The target was a YvcK family protein from Bacillales.

Target sequence: GGTGLSVMARGLREFPIDITAIVTVADNGGSTGKIRDEMDIPAPGDIRNVIAALSDSESVLSQLFQYRFEENQISGHSLGNLLIAGMTNITNDFGHAINALSKILNIKGRVIPSPNTSVQLNAVMEDGEIVFGETNIPKKHKKIDRVFLEPNDVQPMEEAIDALREADLIVLGPGSLYTSVISNLCVNGISDALIHSDAPKLYVSNVMTQPGETDGYSVKDHIDAIHRQAGQPFIDYVICSTQT

Starting minibinder sequence: MKKKELEKLKLKFKELKKEEDIEKKEEKGDFSIDFEIDDEDDYIIGRLKIKPKNVKSEEEAEEKIIEGFAYFIGQFNKSLEGKKKIVLLSYSN

Predicted structure:
Amino acid sequence: GGTGLSVMARGLREFPIDITAIVTVADNGGSTGKIRDEMDIPAPGDIRNVIAALSDSESVLSQLFQYRFEENQISGHSLGNLLIAGMTNITNDFGHAINALSKILNIKGRVIPSPNTSVQLNAVMEDGEIVFGETNIPKKHKKIDRVFLEPNDVQPMEEAIDALREADLIVLGPGSLYTSVISNLCVNGISDALIHSDAPKLYVSNVMTQPGETDGYSVKDHIDAIHRQAGQPFIDYVICSTQT
Amino acid sequence: MKKKELEKLKLKFKELKKEEDIEKKEEKGDFSIDFEIDDEDDYIIGRLKIKPKNVKSEEEAEEKIIEGFAYFIGQFNKSLEGKKKIVLLSYSN
Repeated sequence: GGTGLSVMARGLREFPIDITAIVTVADNGGSTGKIRDEMDIPAPGDIRNVIAALSDSESVLSQLFQYRFEENQISGHSLGNLLIAGMTNITNDFGHAINALSKILNIKGRVIPSPNTSVQLNAVMEDGEIVFGETNIPKKHKKIDRVFLEPNDVQPMEEAIDALREADLIVLGPGSLYTSVISNLCVNGISDALIHSDAPKLYVSNVMTQPGETDGYSVKDHIDAIHRQAGQPFIDYVICSTQT
Repeated sequence: MKKKELEKLKLKFKELKKEEDIEKKEEKGDFSIDFEIDDEDDYIIGRLKIKPKNVKSEEEAEEKIIEGFAYFIGQFNKSLEGKKKIVLLSYSN
């Protein structure tokens, strides 16, 4: 699961472009969740996947980076997640750790965490129930009214703001509406940078809904939710598949 | 001038369809693009028909659709003349 941006990044790197991936770090499941809880660092799993997608998949180092121990070995951790955690301790900065590993793996692109500190994604459901933690949100099978980060005063990485402002094209998605796309907009300053960027804003709408998150949503419902979070319209283009 | 940019892209894909290149067709999939313009909304919708071949699972089919999206975005970016910096915002779990 969670391969959409990885496939997108791998496809786009075949073109003569500079790819910057701004990645939400609120995931609290699996190896990522264990590391986050034990080490108080941002969730490394999504970052690992994007770094791997931008690396040479045939290299032994890249294969080690994506290696996952069996559940009865090293608590089933991903080696890549452990490397991110270790490098974070070495550099004392999650973003610097990602930059260091990106250089070691010689990735074709750039990966920026959003934000650079540990956060939890929470949701307010349509009936007012508050759900804590990304993994718990789809389990409720209720319509989401809004999502928010805890703590709610996290600041964006300046690198992310600069990338958005300097971009020639900004692509939102593919990914889950609330837990991937809108969660990034919850980081202070990201929506503002998007709105004020001269770049076209292109939303990749996957017509396949996320069970328990966007059941029954149309493309328009997705766009309306994004714009409600941003406070104003900003999306210029939408692409979607007509496959059923 | 969003509408003008989409018309350029439509022309680009028509030119690609006229080119006879079996390897390009197999790598790109079979695309047809319907564009929907709604004056009451502030955005332009491109609807892509992507026909995955020889897929063994729903996950593989989804990946091939996303590959088609990546190809479309790459070609769209080229039609905008030398734009190089693409930011991908958000990651799916």

All structures here were computed, as was every verdict on whether a swap strengthened, weakened or maintained binding; nothing was measured.

The first round made p.Ile44Leu + p.Glu63Val in the binder. Ile44, on its second strand, had formed backbone hydrogen bonds with the target's Asp236 and Val238 and leaned on Tyr237, while Glu63, on its second helix, lay against target Val7. The prediction put the variant about level with the starting design. Both new residues kept the old contacts, probably because strand pairing runs through the backbone and either side chain at 63 could cover Val7.

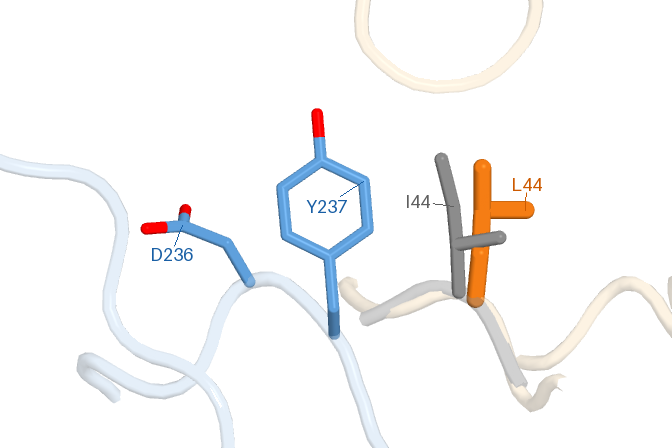
The p.Ile44Leu swap beside target Asp236 and Tyr237, with the old side chain gray, the new one orange and target residues blue. Throughout, dashed lines are the polar contacts of just the one model drawn; the description keeps to bonds found in a majority of the models.

Round two took p.Ile44Leu alone, at the same pairing with target Asp236 and Val238. Predicted binding hardly moved. Leucine preserved those bonds and the contact with Tyr237, as might be expected of an equally large, equally nonpolar residue.

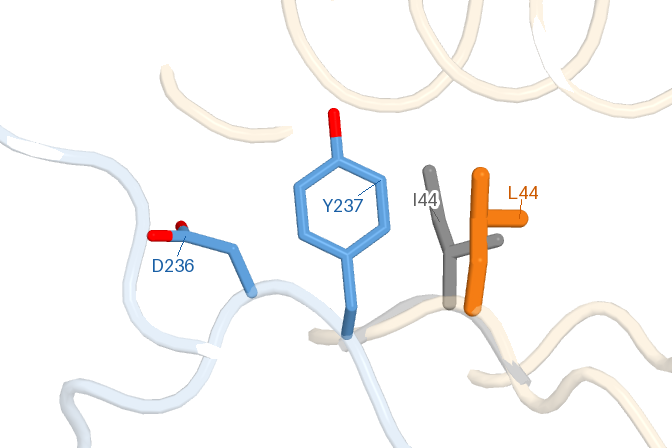
The p.Ile44Leu swap with target Asp236 and Tyr237.

Next came p.Ile45Gln + p.Phe69Lys. Binder Ile45 had only grazed target Val238 and Cys240, whereas Phe69, on the second helix, sat against Val204, Ile239, Cys240 and Ser241. This was a far poorer predicted binder, and no reliable bound arrangement emerged. Putting a charge into that largely nonpolar patch was the likeliest cause, although the two swaps were not separated.

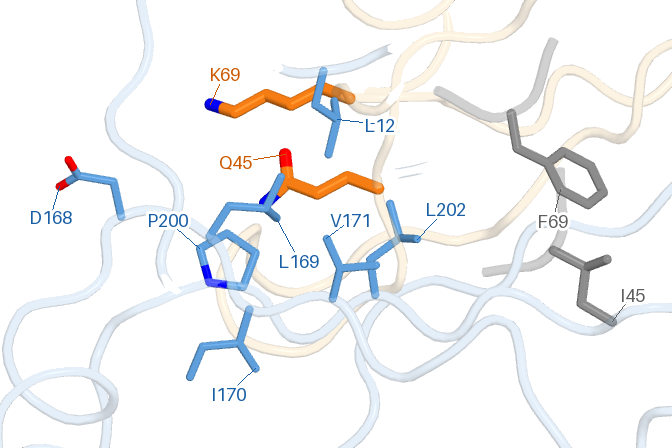
The p.Ile45Gln + p.Phe69Lys variant laid onto the earlier pose, with target residues including Leu169, Val171 and Leu202.

Round four tried p.Phe13Leu on the binder's first helix, where the phenylalanine had no consistent contact with the target. The two designs were predicted to bind about equally. Leu13 did reach target Tyr237, but that contact apparently added little.

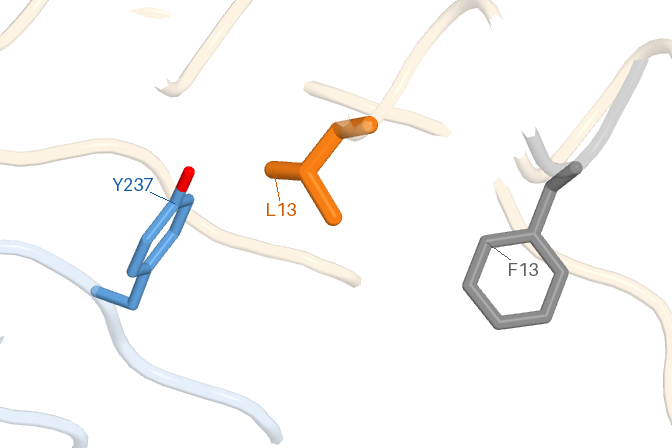
The p.Phe13Leu swap near target Tyr237, with the old binder laid onto the new pose.

In round five, p.Glu67Leu replaced a glutamate on the second helix that had just brushed target Val7. The variant came out ahead in the prediction and became the current lead. Leu67 settled against Val7, and binder Glu63 gained a salt bridge to target Arg10, though the bridge from binder Lys85 to target Glu166 disappeared. A leucine probably suited the nonpolar valine better than a carboxylate, which is costly to remove from water.

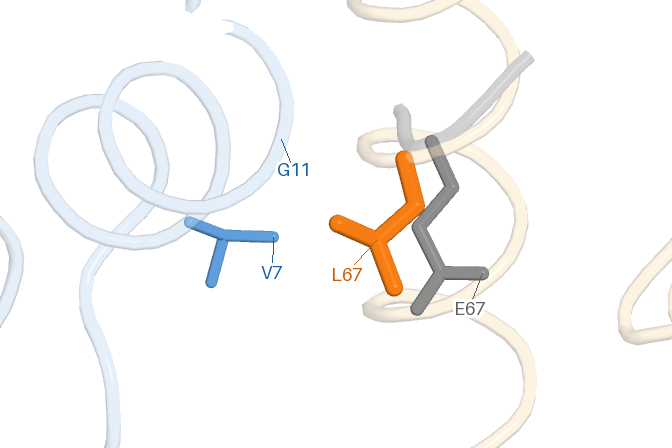
The p.Glu67Leu swap with target Val7 and Gly11.

Round six added p.Phe72His + p.Tyr91Lys to that design. Binder Phe72 had rested on target Ile239; Tyr91, in the C-terminal loop, had touched Thr24 and Ser180, with a backbone hydrogen bond to the latter. Predicted binding was essentially unchanged. His72 kept Ile239 and hydrogen-bonded to target Tyr237, while Lys91 met Asp46 and Ser180 and formed a salt bridge with Glu134. Binder Lys2 and Leu6, however, lost their hold on target Asp236 and Tyr237, so gains and losses may have cancelled.

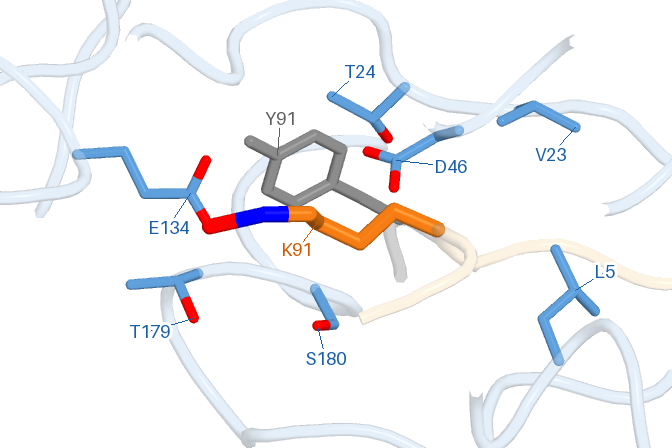
The p.Tyr91Lys swap among target Thr24, Asp46, Glu134 and Ser180.

The seventh round combined p.Leu48Met + p.Ile86His. Binder Leu48, on the second strand, had lain against target Ile239 and paired through its backbone with Cys240 and Thr242. Ile86, on the third strand, had contacted Ile17 and Leu169 and paired with Asp18 and Thr20. The variant fell behind the current lead in the prediction. Both replacements retained those contacts, but binder Leu89 lost its backbone bond to target Gly173. A polar histidine may have sat badly between aliphatic side chains, though the methionine could also have contributed.

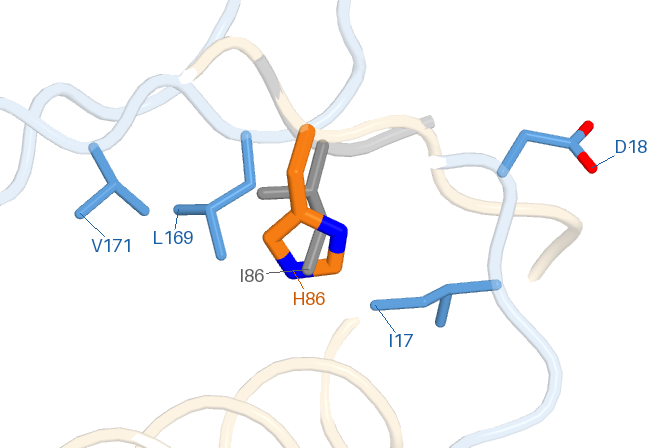
The p.Ile86His swap with target Ile17, Asp18, Leu169 and Val171.

Round eight isolated p.Tyr91Lys, again replacing the ring that touched target Thr24 and Ser180. The prediction was roughly a tie. Lys91 stayed against both and formed salt bridges with target Asp46 and Glu134, but the backbone bond to Ser180 was gone. The charge suited this acidic spot, yet the cost of shedding water may have absorbed the benefit.

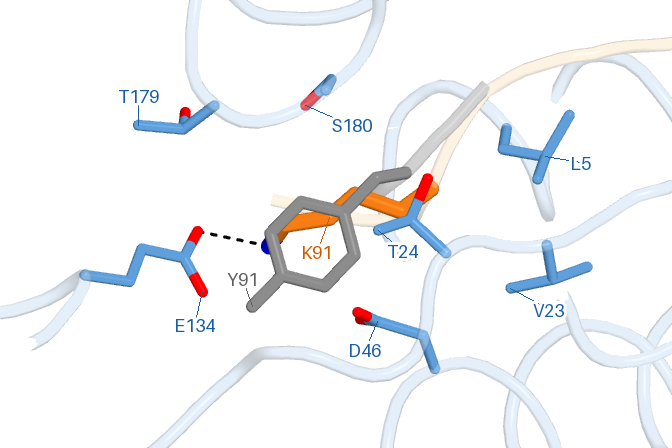
The p.Tyr91Lys swap with target Thr24, Asp46, Glu134 and Ser180.

Round nine made p.Leu48Arg + p.Ile86Leu, at the binder residues that had rested on target Ile239 and on Ile17 and Leu169, respectively. It came out far behind in the prediction. Arg48 kept its strand pairing but left Ile239, whereas Leu86 extended its contacts to target Leu12 and Val171. The binder's first helix also lost contacts with target Asp236 and Tyr237. Exchanging a nonpolar contact for a charge at 48 seemed the more plausible cause, but neither swap was tested alone.

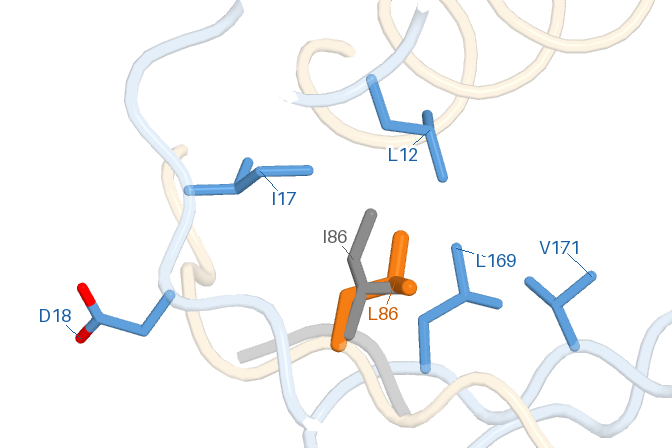
The p.Ile86Leu swap with target Leu12, Ile17, Leu169 and Val171.

The tenth round brought p.Asn77Thr + p.Ser92Asn. Binder Asn77, on the second helix, had skimmed target Ile17 and Leu169, and Ser92, near the C terminus, had lightly touched Thr3, Asp46 and Ser180. The prediction scarcely distinguished this variant from the current lead. Thr77 lay against Ile17, and Asn92 hydrogen-bonded to target Glu134 and Ser180, while binder Phe76 lost contact with target Leu202. These modest exchanges probably balanced out.

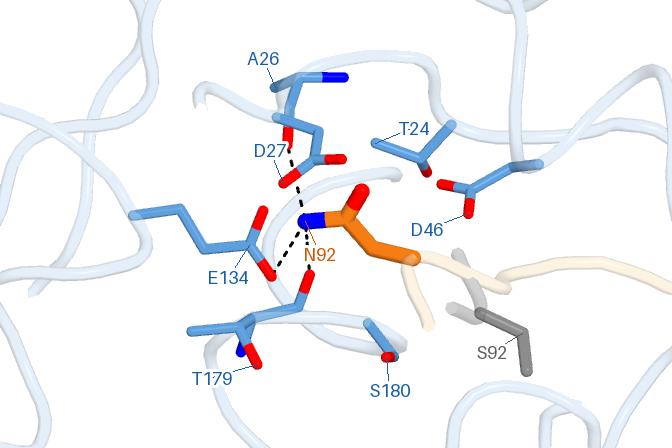
The p.Ser92Asn swap near target Asp46, Glu134 and Ser180.

Round eleven paired p.Glu5Leu + p.Tyr91Lys. Binder Glu5, on the first helix, had hydrogen-bonded to target Tyr237, and Tyr91 still lay against Thr24 and Ser180. The result was a better predicted binder, and both swaps were carried into the current lead. Lys91 bridged to target Asp46 and Glu134 and touched Thr179 and Ser180, while the new leucine made only glancing contact with Tyr237. Since the lysine alone had been neutral, the gain presumably required the leucine, by itself or in combination. Its contacts did not explain why.

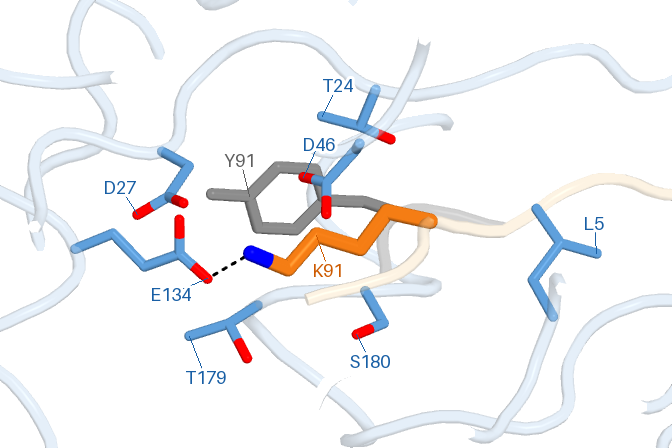
The p.Tyr91Lys swap with target Asp46, Glu134, Thr179 and Ser180.

In round twelve, p.Asn77Phe replaced the binder asparagine that had lightly touched target Ile17 and Leu169. Predicted binding dropped below that of the current lead. Phe77 lay against both residues and target Asp168, so additional contact was no guarantee of improvement. With the smaller threonine tolerated earlier, the ring may have been too bulky here.

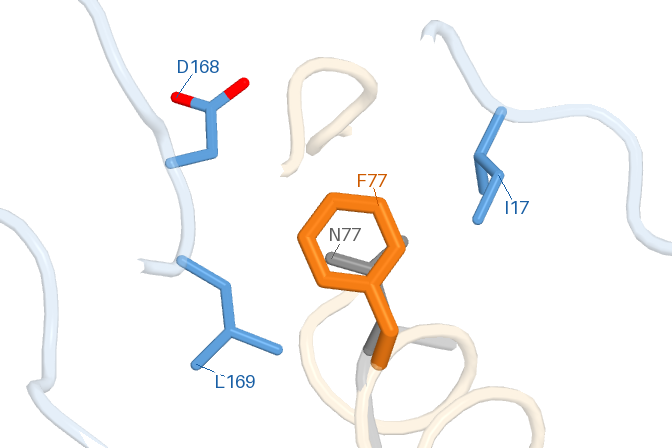
The p.Asn77Phe swap with target Ile17, Asp168 and Leu169.

Round thirteen applied p.Ile44Leu to the current lead, in which binder Ile44 held target Asp236 and Val238 through its backbone alone. This time the variant came out behind in the prediction. Leu44 touched Tyr237 but lost the bond to Asp236, and binder Phe69 slipped off target Val207. The swap had been neutral in the starting design, so its effect appeared to depend on the surrounding sequence.

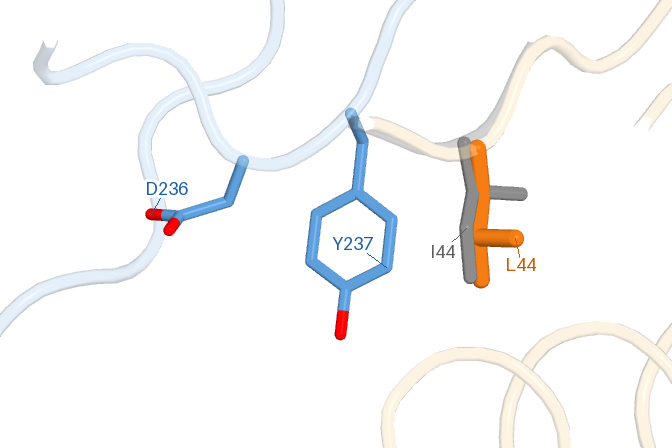
The p.Ile44Leu swap beside target Asp236 and Tyr237.

Round fourteen made p.Lys25Phe on the binder's first helix, where the lysine had no lasting contact with the target. That gave a poorer predicted binder. Phe25 found no stable partner either, and the contacts offered no explanation, though an exposed aromatic ring might have been unfavorable for the binder itself.

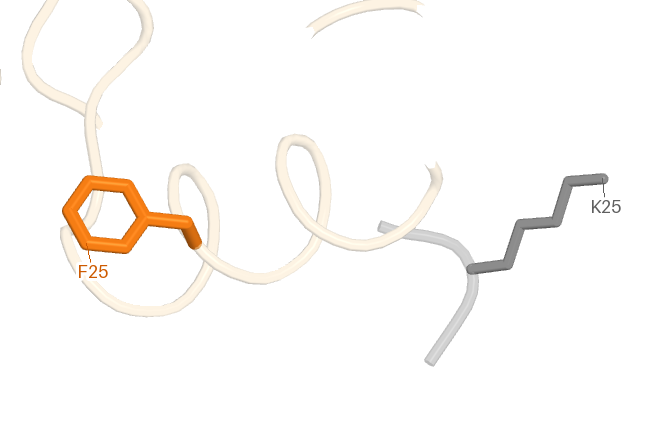
The p.Lys25Phe swap, with the old binder laid onto the new pose and no target residue near enough to draw.

Round fifteen joined p.Lys25Phe + p.Ile44Leu, changing the binder lysine that stood clear of the target and the isoleucine paired with target Asp236 and Val238. The pair trailed the current lead in the prediction, as each swap had separately. Phe25 now reached target Phe15, and Leu44 kept both backbone bonds. However, binder Lys2 and Leu6 left target Tyr237, and binder Glu63 lost its bridge to target Arg10, which may have outweighed the new aromatic contact.

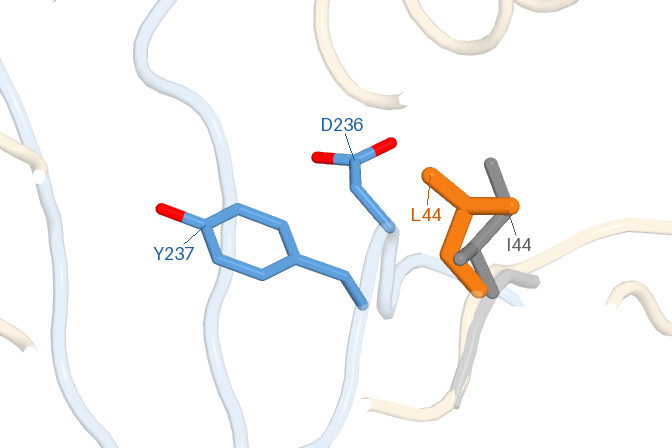
The p.Ile44Leu swap with target Asp236 and Tyr237.

The best design overall was therefore that of round eleven, carrying p.Glu5Leu + p.Glu67Leu + p.Tyr91Lys. It was a better predicted binder than the starting design, with a confidently modelled interface.

Its sequence: MKKKLLEKLKLKFKELKKEEDIEKKEEKGDFSIDFEIDDEDDYIIGRLKIKPKNVKSEEEAEEKIILGFAYFIGQFNKSLEGKKKIVLLSKSN

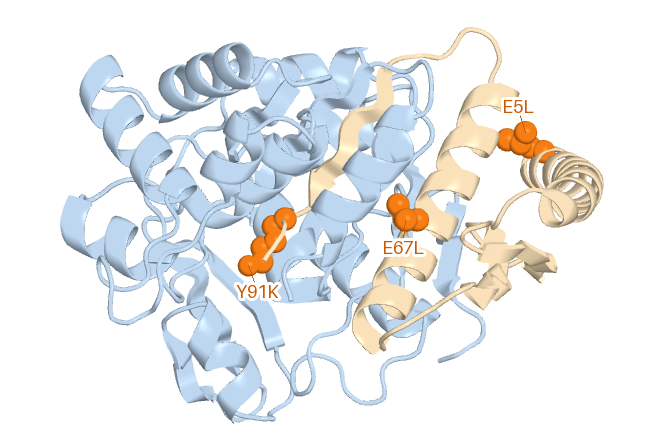
The whole final complex, with the target pale blue, the binder pale orange and side chains that differ from the start as orange spheres.

The predictions favored a binder that paired strands with this target and covered its nonpolar surfaces. Binder residues 44, 46 and 48 bonded through the backbone along target Asp236 to Thr242, and residues 84 to 90 ran between target Asp18 to Thr24 and Asp168 to Gly173. Aliphatic side chains at binder positions 86 to 89 filled that site, with Ile44 and Leu48 the safest choices on the other strand. On the binder's second helix, Ile66, Phe69, Ile73 and Phe76 supplied nonpolar bulk against target Met8, Leu169, Leu202 and Ile239.

The clearest single gain came from leucine at binder position 67, against target Val7. Leucine at binder position 5 was favored together with Lys91, whose charge complemented target Asp46 and Glu134 but brought no predicted gain alone. The predictions argued against phenylalanine at binder positions 25 and 77 and, on the evidence of paired swaps only, against charge at 48 or 69 and histidine at 86.